Side-chain replacements in a nanobody directed at a DUF2693 domain-containing protein

The site considered here, on a DUF2693 domain-containing protein, is a mostly helical surface where aliphatic and aromatic side chains lie among lysines, a glutamate and a histidine. The chemical problem is to shield the nonpolar groups from water without leaving their polar neighbours buried and unpaired. The binder is a nanobody of 116 residues, numbered sequentially rather than by an antibody scheme. All structures, and all judgments of whether a change helps or harms binding, come from computation rather than measurement.

Target sequence: MKRTDLSIIMRTAWQMCRATGVTFAECLHKAWQVFKLKIKMRAGIVQFFYLKSSTGELRQAFGTLKDDLCPETKGDDRKPNKHLVTYYDTVAEGWRSFRMFNFVKVI

Starting nanobody: EVKLVESGGGLVQPGGSLRLSCAASGSIFGFFVLGWYRQTPGKQRDLVADIFPFGVTRYGDSVKGRFTISRDNTKNTVYLQMNSLKPEDTAVYYCYGEDISLNEYWGQGTQVTVSS

In silico complex, binder last:
Amino acid sequence: MKRTDLSIIMRTAWQMCRATGVTFAECLHKAWQVFKLKIKMRAGIVQFFYLKSSTGELRQAFGTLKDDLCPETKGDDRKPNKHLVTYYDTVAEGWRSFRMFNFVKVI
Amino acid sequence: EVKLVESGGGLVQPGGSLRLSCAASGSIFGFFVLGWYRQTPGKQRDLVADIFPFGVTRYGDSVKGRFTISRDNTKNTVYLQMNSLKPEDTAVYYCYGEDISLNEYWGQGTQVTVSS
């Protein structure tokens, strides 16, 4: 475990807490869940759910961040927005993003 | 090969107290979260309490104000102090943890029975 991972998770939780008004403890739990999701997506395709920020509707995603499953040089958004999770949706065949605090669960 | 071992369960009268312990066979510094779930027959495991880095804690709604989670890093142990126990708290209590490598660990469980 790297100290930078712990620092990133704690900072993410703090930013989420400020943005949402949700308690730091719940934001830390969510930040941890999103951290785990990203690790799993770097290893393969992950089935998960989140709420769409535009509509509030639940979305099922089959997403990945694994290099050999993702298209090369998609979009210009190389730096992630600190409030968004970006992933390649293998069913939609395109890049998608969702607000981190809208994450629901991994299947 | 980390193992989590619970102890401290038993039979107690309503209104009584118990202290559960969960000892890790390795260092608890490798865990991002440590905590307790409980389960009654035929139901899924429910969060009781967990503890994150820097002493950040969460509690299930039904135990807030009655239960306290804590850890002792020198003993590699997590505690659950359970006060004002009710018959509804009767369950098997499981220690659980998640490390930064995403491994999940569950103890074998300890029975808590609250009955007059």

In the starting model, the binder's Phe32, in CDR1, rests against target Leu6, Ile9 and Trp32. In CDR2, binder Phe52 meets target Leu28 and His29, Pro53 meets Leu6, Phe54 meets Met10, and Val56 covers Phe24, Ala25 and Leu28, while Arg58 lies along Ala25, Glu26 and His29. In CDR3, binder Glu98 pairs with target Trp32 and Lys36, Ile100 touches Met1, and Leu102 lies against Trp32, Lys36 and Ile39. Each step alters the incumbent, the best design up to that point, and is compared with it. Replacements always refer to the binder.

The first step, L102N, is likely a major setback for predicted binding. In CDR3 of the incumbent, Leu102 lies against target Trp32, Lys36 and Ile39, and with asparagine there the complex cannot be modelled reliably. The two side chains are similar in size, so polarity is the probable cause: an amide is a poor partner for an indole face, an isoleucine and the hydrocarbon stem of a lysine.

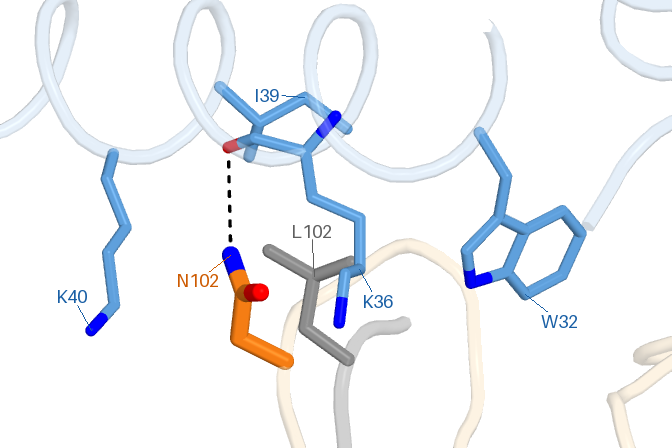
L102N beside target Trp32, Lys36, Ile39 and Lys40, with the old side chain gray, the new one orange and target residues blue, as in all close-ups. These views use one predicted model apiece and draw its polar contacts as dashes; the text goes by what most predictions agree on, which may be fewer bonds.

With P53T and R58H together in CDR2, predicted target engagement falls sharply. Binder Pro53 had touched target Leu6, and Arg58 had formed a salt bridge with Glu26 and a hydrogen bond to His29. The variant has no dependable placement. Histidine is shorter than arginine and mostly uncharged, while threonine relaxes the backbone constraint of proline, so either could be responsible.

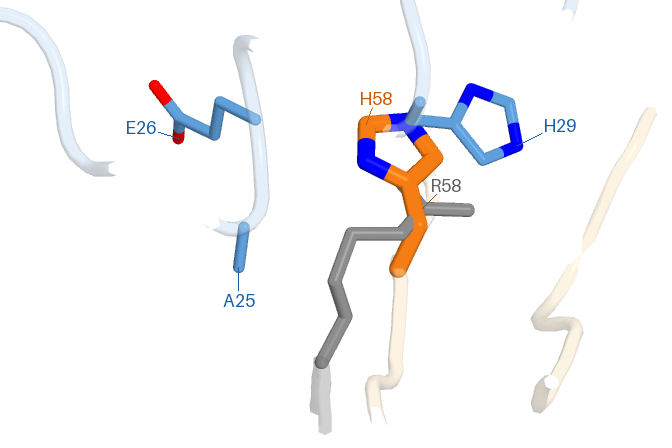
R58H with target Ala25, Glu26 and His29.

With I100F in place, the binder is expected to bind the target better. Ile100 in CDR3 touched only target Met1, whereas phenylalanine keeps that contact and also reaches Leu6. The larger ring plausibly covers more of the nonpolar surface near the target's N-terminus. I100F is carried forward.

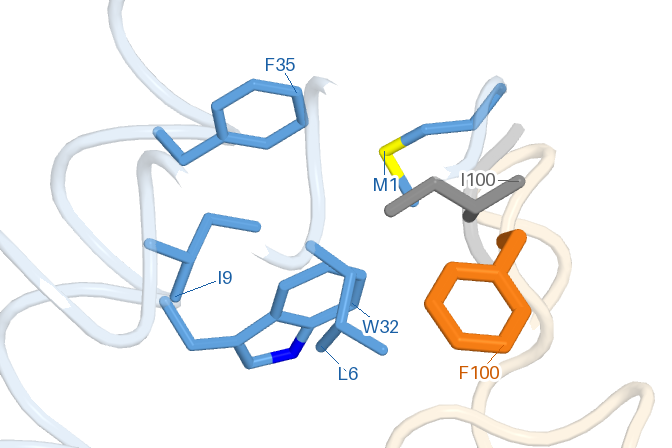
I100F among target Met1, Leu6, Ile9, Trp32 and Phe35.

In terms of predicted binding, F100E is a long way back from the incumbent. The ring that lay against target Met1 and Leu6 gives way to a carboxylate, and no trustworthy arrangement of the two chains emerges. A charge is costly to remove from water, and these hydrophobic side chains presumably offer nothing in return.

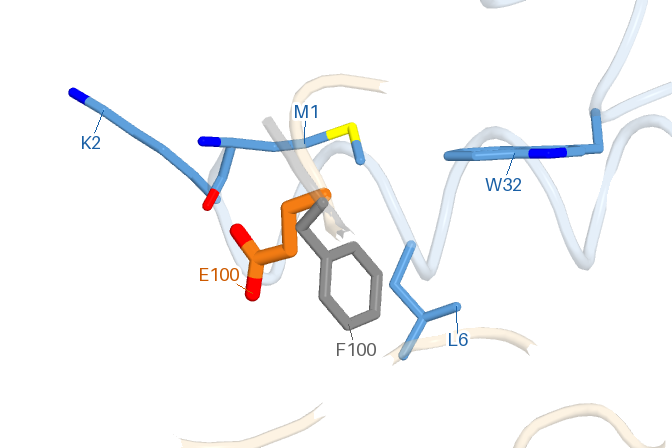
F100E laid onto the earlier design's pose, with target Met1, Lys2, Leu6 and Trp32.

The next variant carries V56I and F100E and is predicted to be much the weaker binder. Val56 in CDR2 had covered target Phe24, Ala25 and Leu28, and Phe100 had covered Met1 and Leu6, but the new contacts cannot be established. Because F100E is enough for a loss of this size, the step says little about isoleucine at position 56.

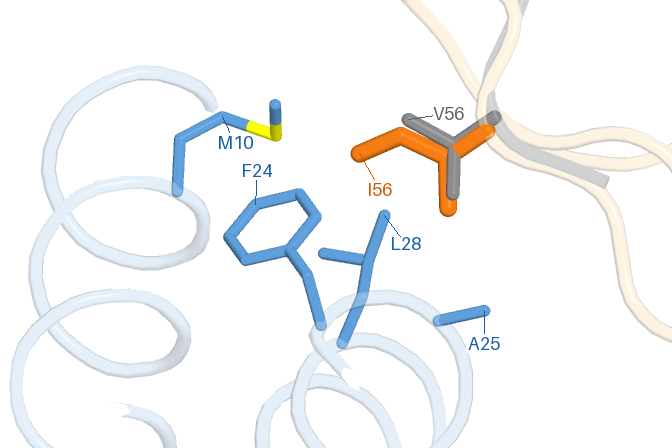
V56I superimposed on the earlier design's pose, with target Met10, Phe24, Ala25 and Leu28.

F32A with E98W is likely a severe setback in computed binding. In the incumbent, binder Phe32 sits among target Leu6, Ile9, Leu28 and Trp32, while Glu98 hydrogen-bonds to Trp32 and forms a salt bridge with Lys36. The variant finds no convincing position on the target. Alanine would leave a hydrophobic space unfilled, and tryptophan would put a bulky neutral ring in place of the acid, but their effects cannot be separated.

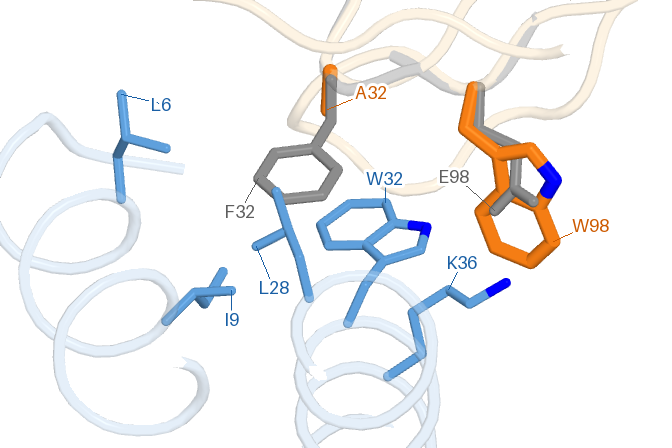
F32A and E98W laid onto the earlier design's pose, with target Leu6, Ile9, Leu28, Trp32 and Lys36.

For E98V combined with L102Y, modelled engagement is greatly reduced. Both CDR3 positions had faced target Trp32 and Lys36, with Leu102 also touching Ile39, and the variant's orientation is left uncertain. Valine can make neither the hydrogen bond nor the salt bridge of Glu98, and tyrosine may be too large or polar for the place leucine occupied. Either could account for the loss.

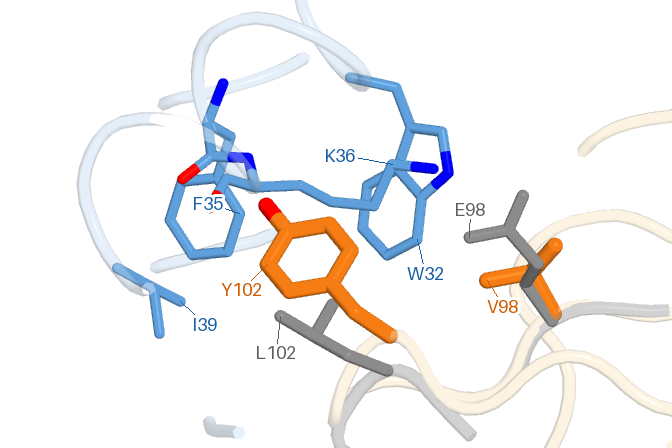
L102Y and E98V overlaid on the earlier design's pose, with target Trp32, Phe35, Lys36 and Ile39.

With F100V, the binder is expected to bind less well. Valine still touches target Met1 and gains a backbone-to-backbone hydrogen bond with it, but no longer reaches Leu6. Binder Phe32 meanwhile gains contact with target Met1 and loses Leu28. The penalty is milder than for glutamate, which suggests that position 100 needs nonpolar character first and benefits from size second.

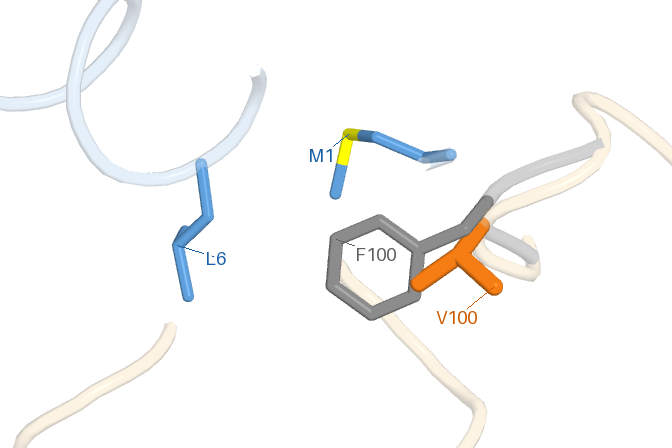
F100V with target Met1 and Leu6.

As to predicted binding, L102E falls far behind the incumbent. Binder Leu102 had contacted target Trp32, Lys36 and Ile39, and the glutamate variant yields no reliable complex. The neighbouring lysine might seem to invite an acid, but binder Glu98 already pairs with it. Taken with L102N, the result implies that this spot calls for hydrocarbon.

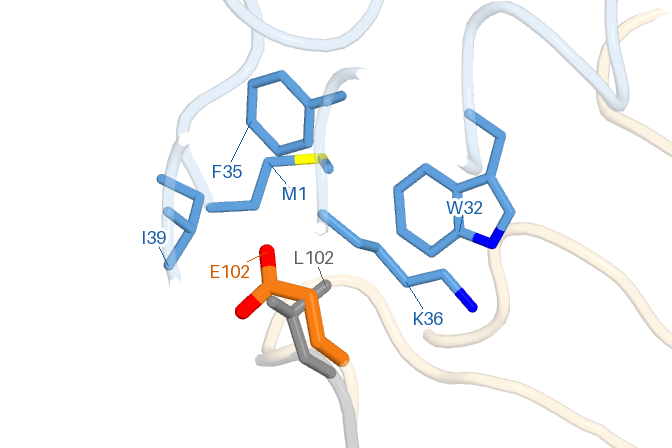
L102E among target Met1, Trp32, Phe35, Lys36 and Ile39.

The variant with V56F and F100E is, by prediction, a far weaker binder. No credible model shows what becomes of the contacts of binder Val56 with target Phe24, Ala25 and Leu28, or of Phe100 with Met1 and Leu6. The glutamate again suffices as an explanation. A ring at position 56 does not rescue it, and its own effect remains unknown.

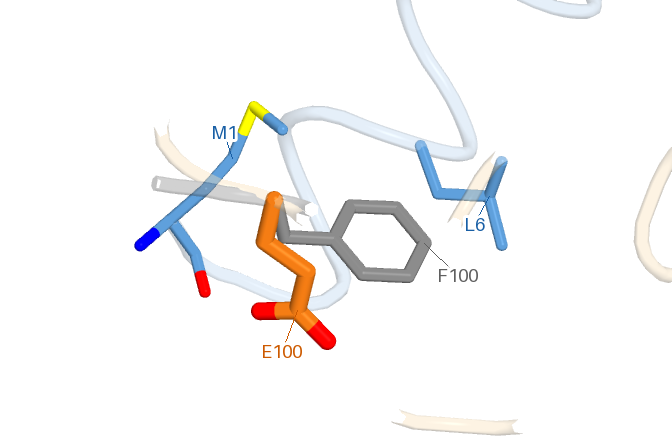
F100E placed on the earlier design's pose, with target Met1 and Leu6.

F52Y with E98D is likely an improvement in predicted binding. Tyr52 in CDR2 keeps the contacts of phenylalanine with target Leu28 and His29 and adds a hydrogen bond to His29. Asp98, though shorter than glutamate, preserves the hydrogen bond to target Trp32 and the salt bridge with Lys36. Elsewhere, binder Phe32 loses touch with target Leu28, and Phe100 with Leu6. The new hydrogen bond is an attractive explanation, but neither replacement is tested alone. Both are carried forward.

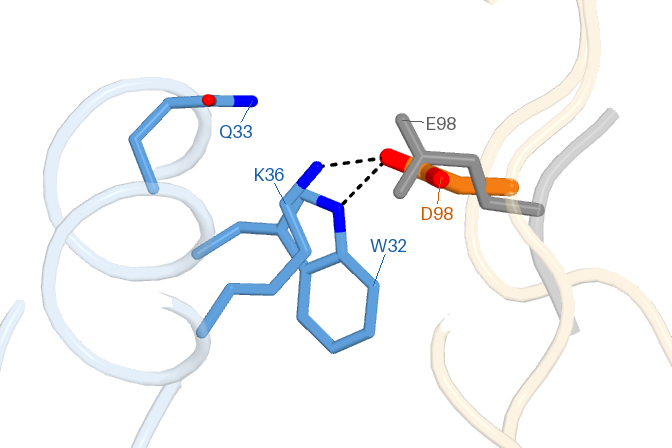
E98D with target Trp32, Gln33 and Lys36.

Under D50N, computed engagement drops steeply. Neither aspartate nor asparagine at this CDR2 position makes a persistent contact with the target, so the direct contacts do not explain the result. The interface does rearrange: binder Phe32 leaves target Leu6, Ile9 and Trp32, while binder Phe31, Tyr52 and Leu102 pick up target Met1, Trp32 and Lys40, respectively. Asp50 may help hold the binding loops in position.

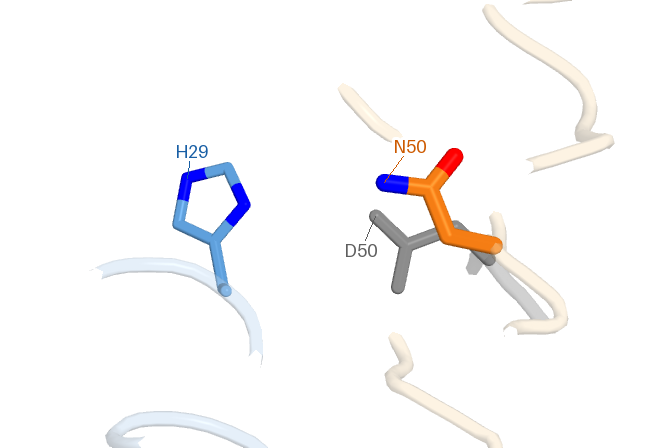
D50N with target His29.

With F32L and F100Y in place, the binder is expected to bind much worse. Binder Phe32 had rested against target Leu6, Ile9 and Trp32, and Phe100 against Met1, and the variant cannot be positioned with any assurance. Both replacements look conservative, yet leucine gives up a broad aromatic face and tyrosine brings a hydroxyl toward a nonpolar patch. The step does not reveal which matters more.

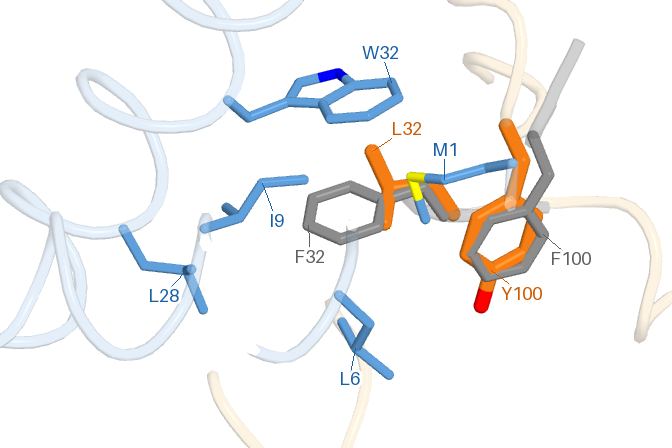
F32L and F100Y laid onto the earlier design's pose, with target Met1, Leu6, Ile9, Leu28 and Trp32.

In predicted binding, F54G with L102I is a large retreat from the incumbent. Phe54 in CDR2 had covered target Leu6 and Met10, and Leu102 had met Trp32, Lys36 and Ile39. The resulting complex is too uncertain to interpret. Glycine removes a whole ring and loosens the backbone, whereas isoleucine only moves a branch, so F54G is the likelier cause on chemical grounds.

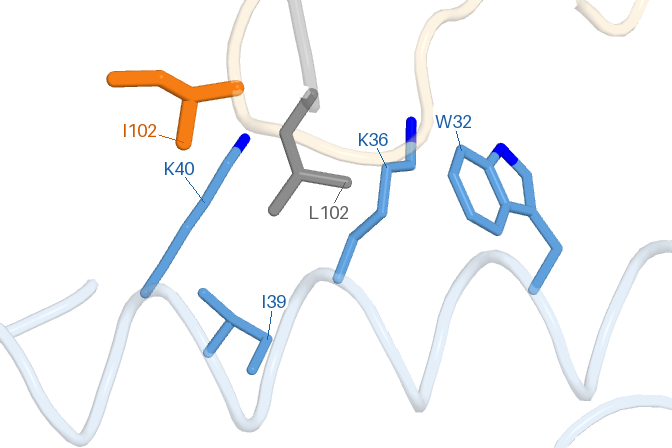
L102I superimposed on the earlier design's pose, with target Trp32, Lys36, Ile39 and Lys40.

The variant bearing P53Y and Y96K is modelled as a much weaker binder. Binder Pro53 had touched target Leu6, while Tyr96 in CDR3 only grazed Lys36, and no well-defined complex results. Tyrosine could crowd or reshape the CDR2 turn, and the new lysine could be repelled by target Lys36, though both ideas are conjecture.

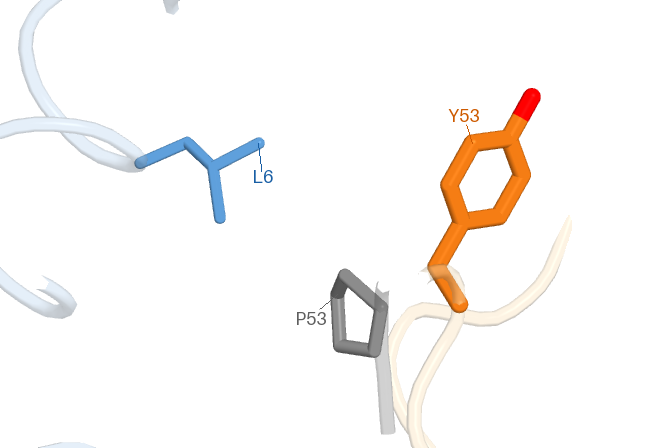
P53Y overlaid on the earlier design's pose, with target Leu6.

F29L with L102I is likely a gain in predicted binding. Position 29 in CDR1 has no lasting contact with the target as either residue. Ile102 stays against target Lys36 and Ile39 but lacks leucine's contact with Trp32. The contacts do not explain the gain, and neither replacement can be credited alone. Isoleucine is evidently acceptable here, which strengthens the suspicion that F54G caused the earlier loss. Both replacements are carried forward.

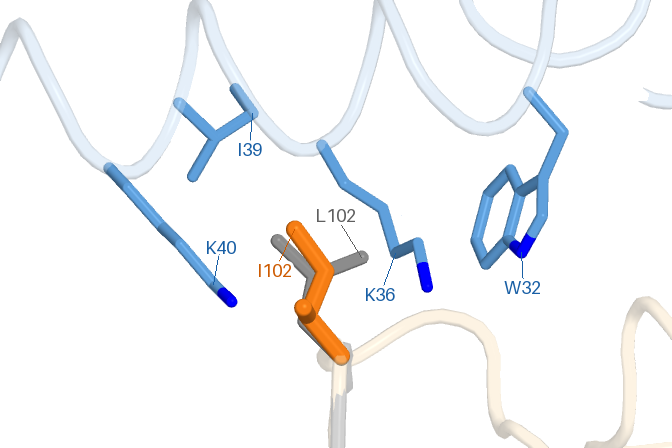
L102I with target Trp32, Lys36, Ile39 and Lys40.

With P53I and R58L, predicted engagement is reduced. Ile53 touches target Leu6 as proline did, and Leu58 still lies along Ala25, Glu26 and His29, but the salt bridge and hydrogen bond of arginine are gone. Binder Phe100 gains a backbone hydrogen bond with target Met1 and Ile102 reaches Phe35, while Asp98 loses its close packing with Lys36. The missing polar bonds at position 58 are a reasonable explanation, although loss of the proline may contribute.

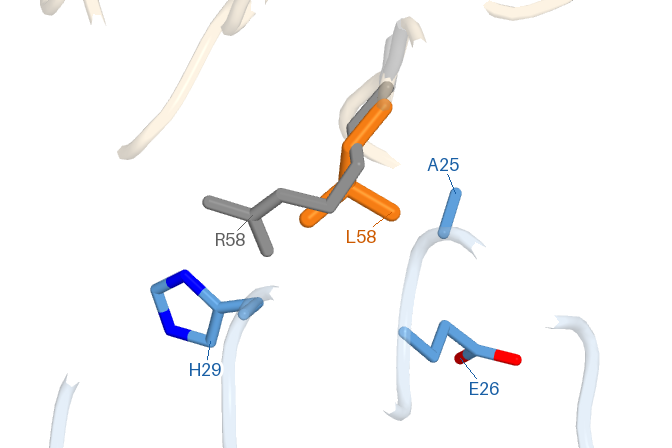
R58L with target Ala25, Glu26 and His29.

With D98E and F100E in place, the binder is expected to bind far less well. Binder Asp98 had bonded to target Trp32 and Lys36, and Phe100 had touched Met1, but the variant has no reliable binding geometry. Glutamate at position 98 made the same bonds in earlier incumbents, so suspicion falls mainly on F100E.

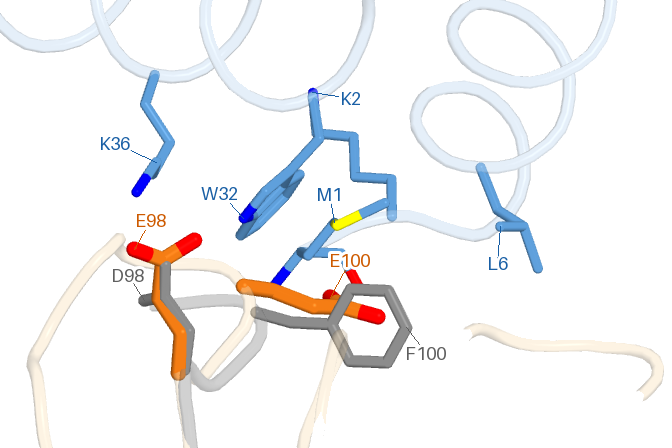
D98E and F100E laid onto the earlier design's pose, with target Met1, Lys2, Leu6, Trp32 and Lys36.

The best design overall carries F29L, F52Y, E98D, I100F and L102I. It is predicted to bind far better than the starting nanobody, although its modelled interface is only moderately certain.

Final nanobody: EVKLVESGGGLVQPGGSLRLSCAASGSILGFFVLGWYRQTPGKQRDLVADIYPFGVTRYGDSVKGRFTISRDNTKNTVYLQMNSLKPEDTAVYYCYGDDFSINEYWGQGTQVTVSS

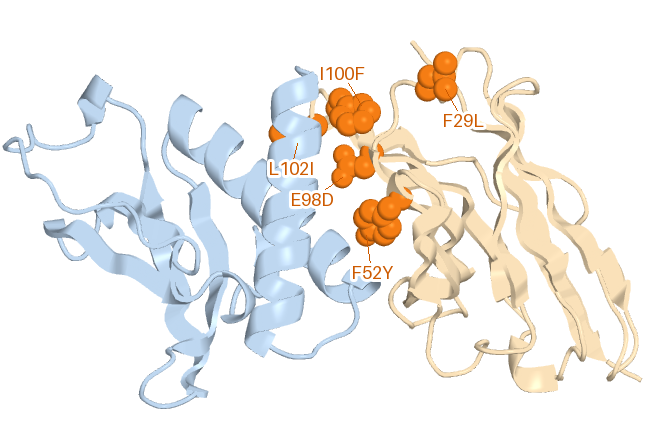
The whole final complex, with the target pale blue, the binder pale orange and side chains that differ from the start as orange spheres.

The predictions favor a binder that covers this target's hydrophobic patches with nonpolar side chains. At binder position 100, beside target Met1, phenylalanine is preferred to isoleucine or valine. Position 102 suits leucine or isoleucine against target Lys36 and Ile39. The final model also places binder Phe32 among target Leu6, Ile9, Leu28 and Trp32, Pro53 against Leu6, Phe54 against Met10, and Val56 over Phe24, Ala25 and Leu28. Keeping these four is the cautious choice, though they are altered only in paired replacements.

Polar groups are favored where the target supplies a partner: an acid at binder position 98 for target Trp32 and Lys36, arginine at 58 for Glu26 and His29, and tyrosine at 52 for His29, all likewise on evidence from paired replacements. The predictions weigh most clearly against glutamate at 100, asparagine or glutamate at 102, and exchanging Asp50 for asparagine, even though that residue makes no steady contact with the target.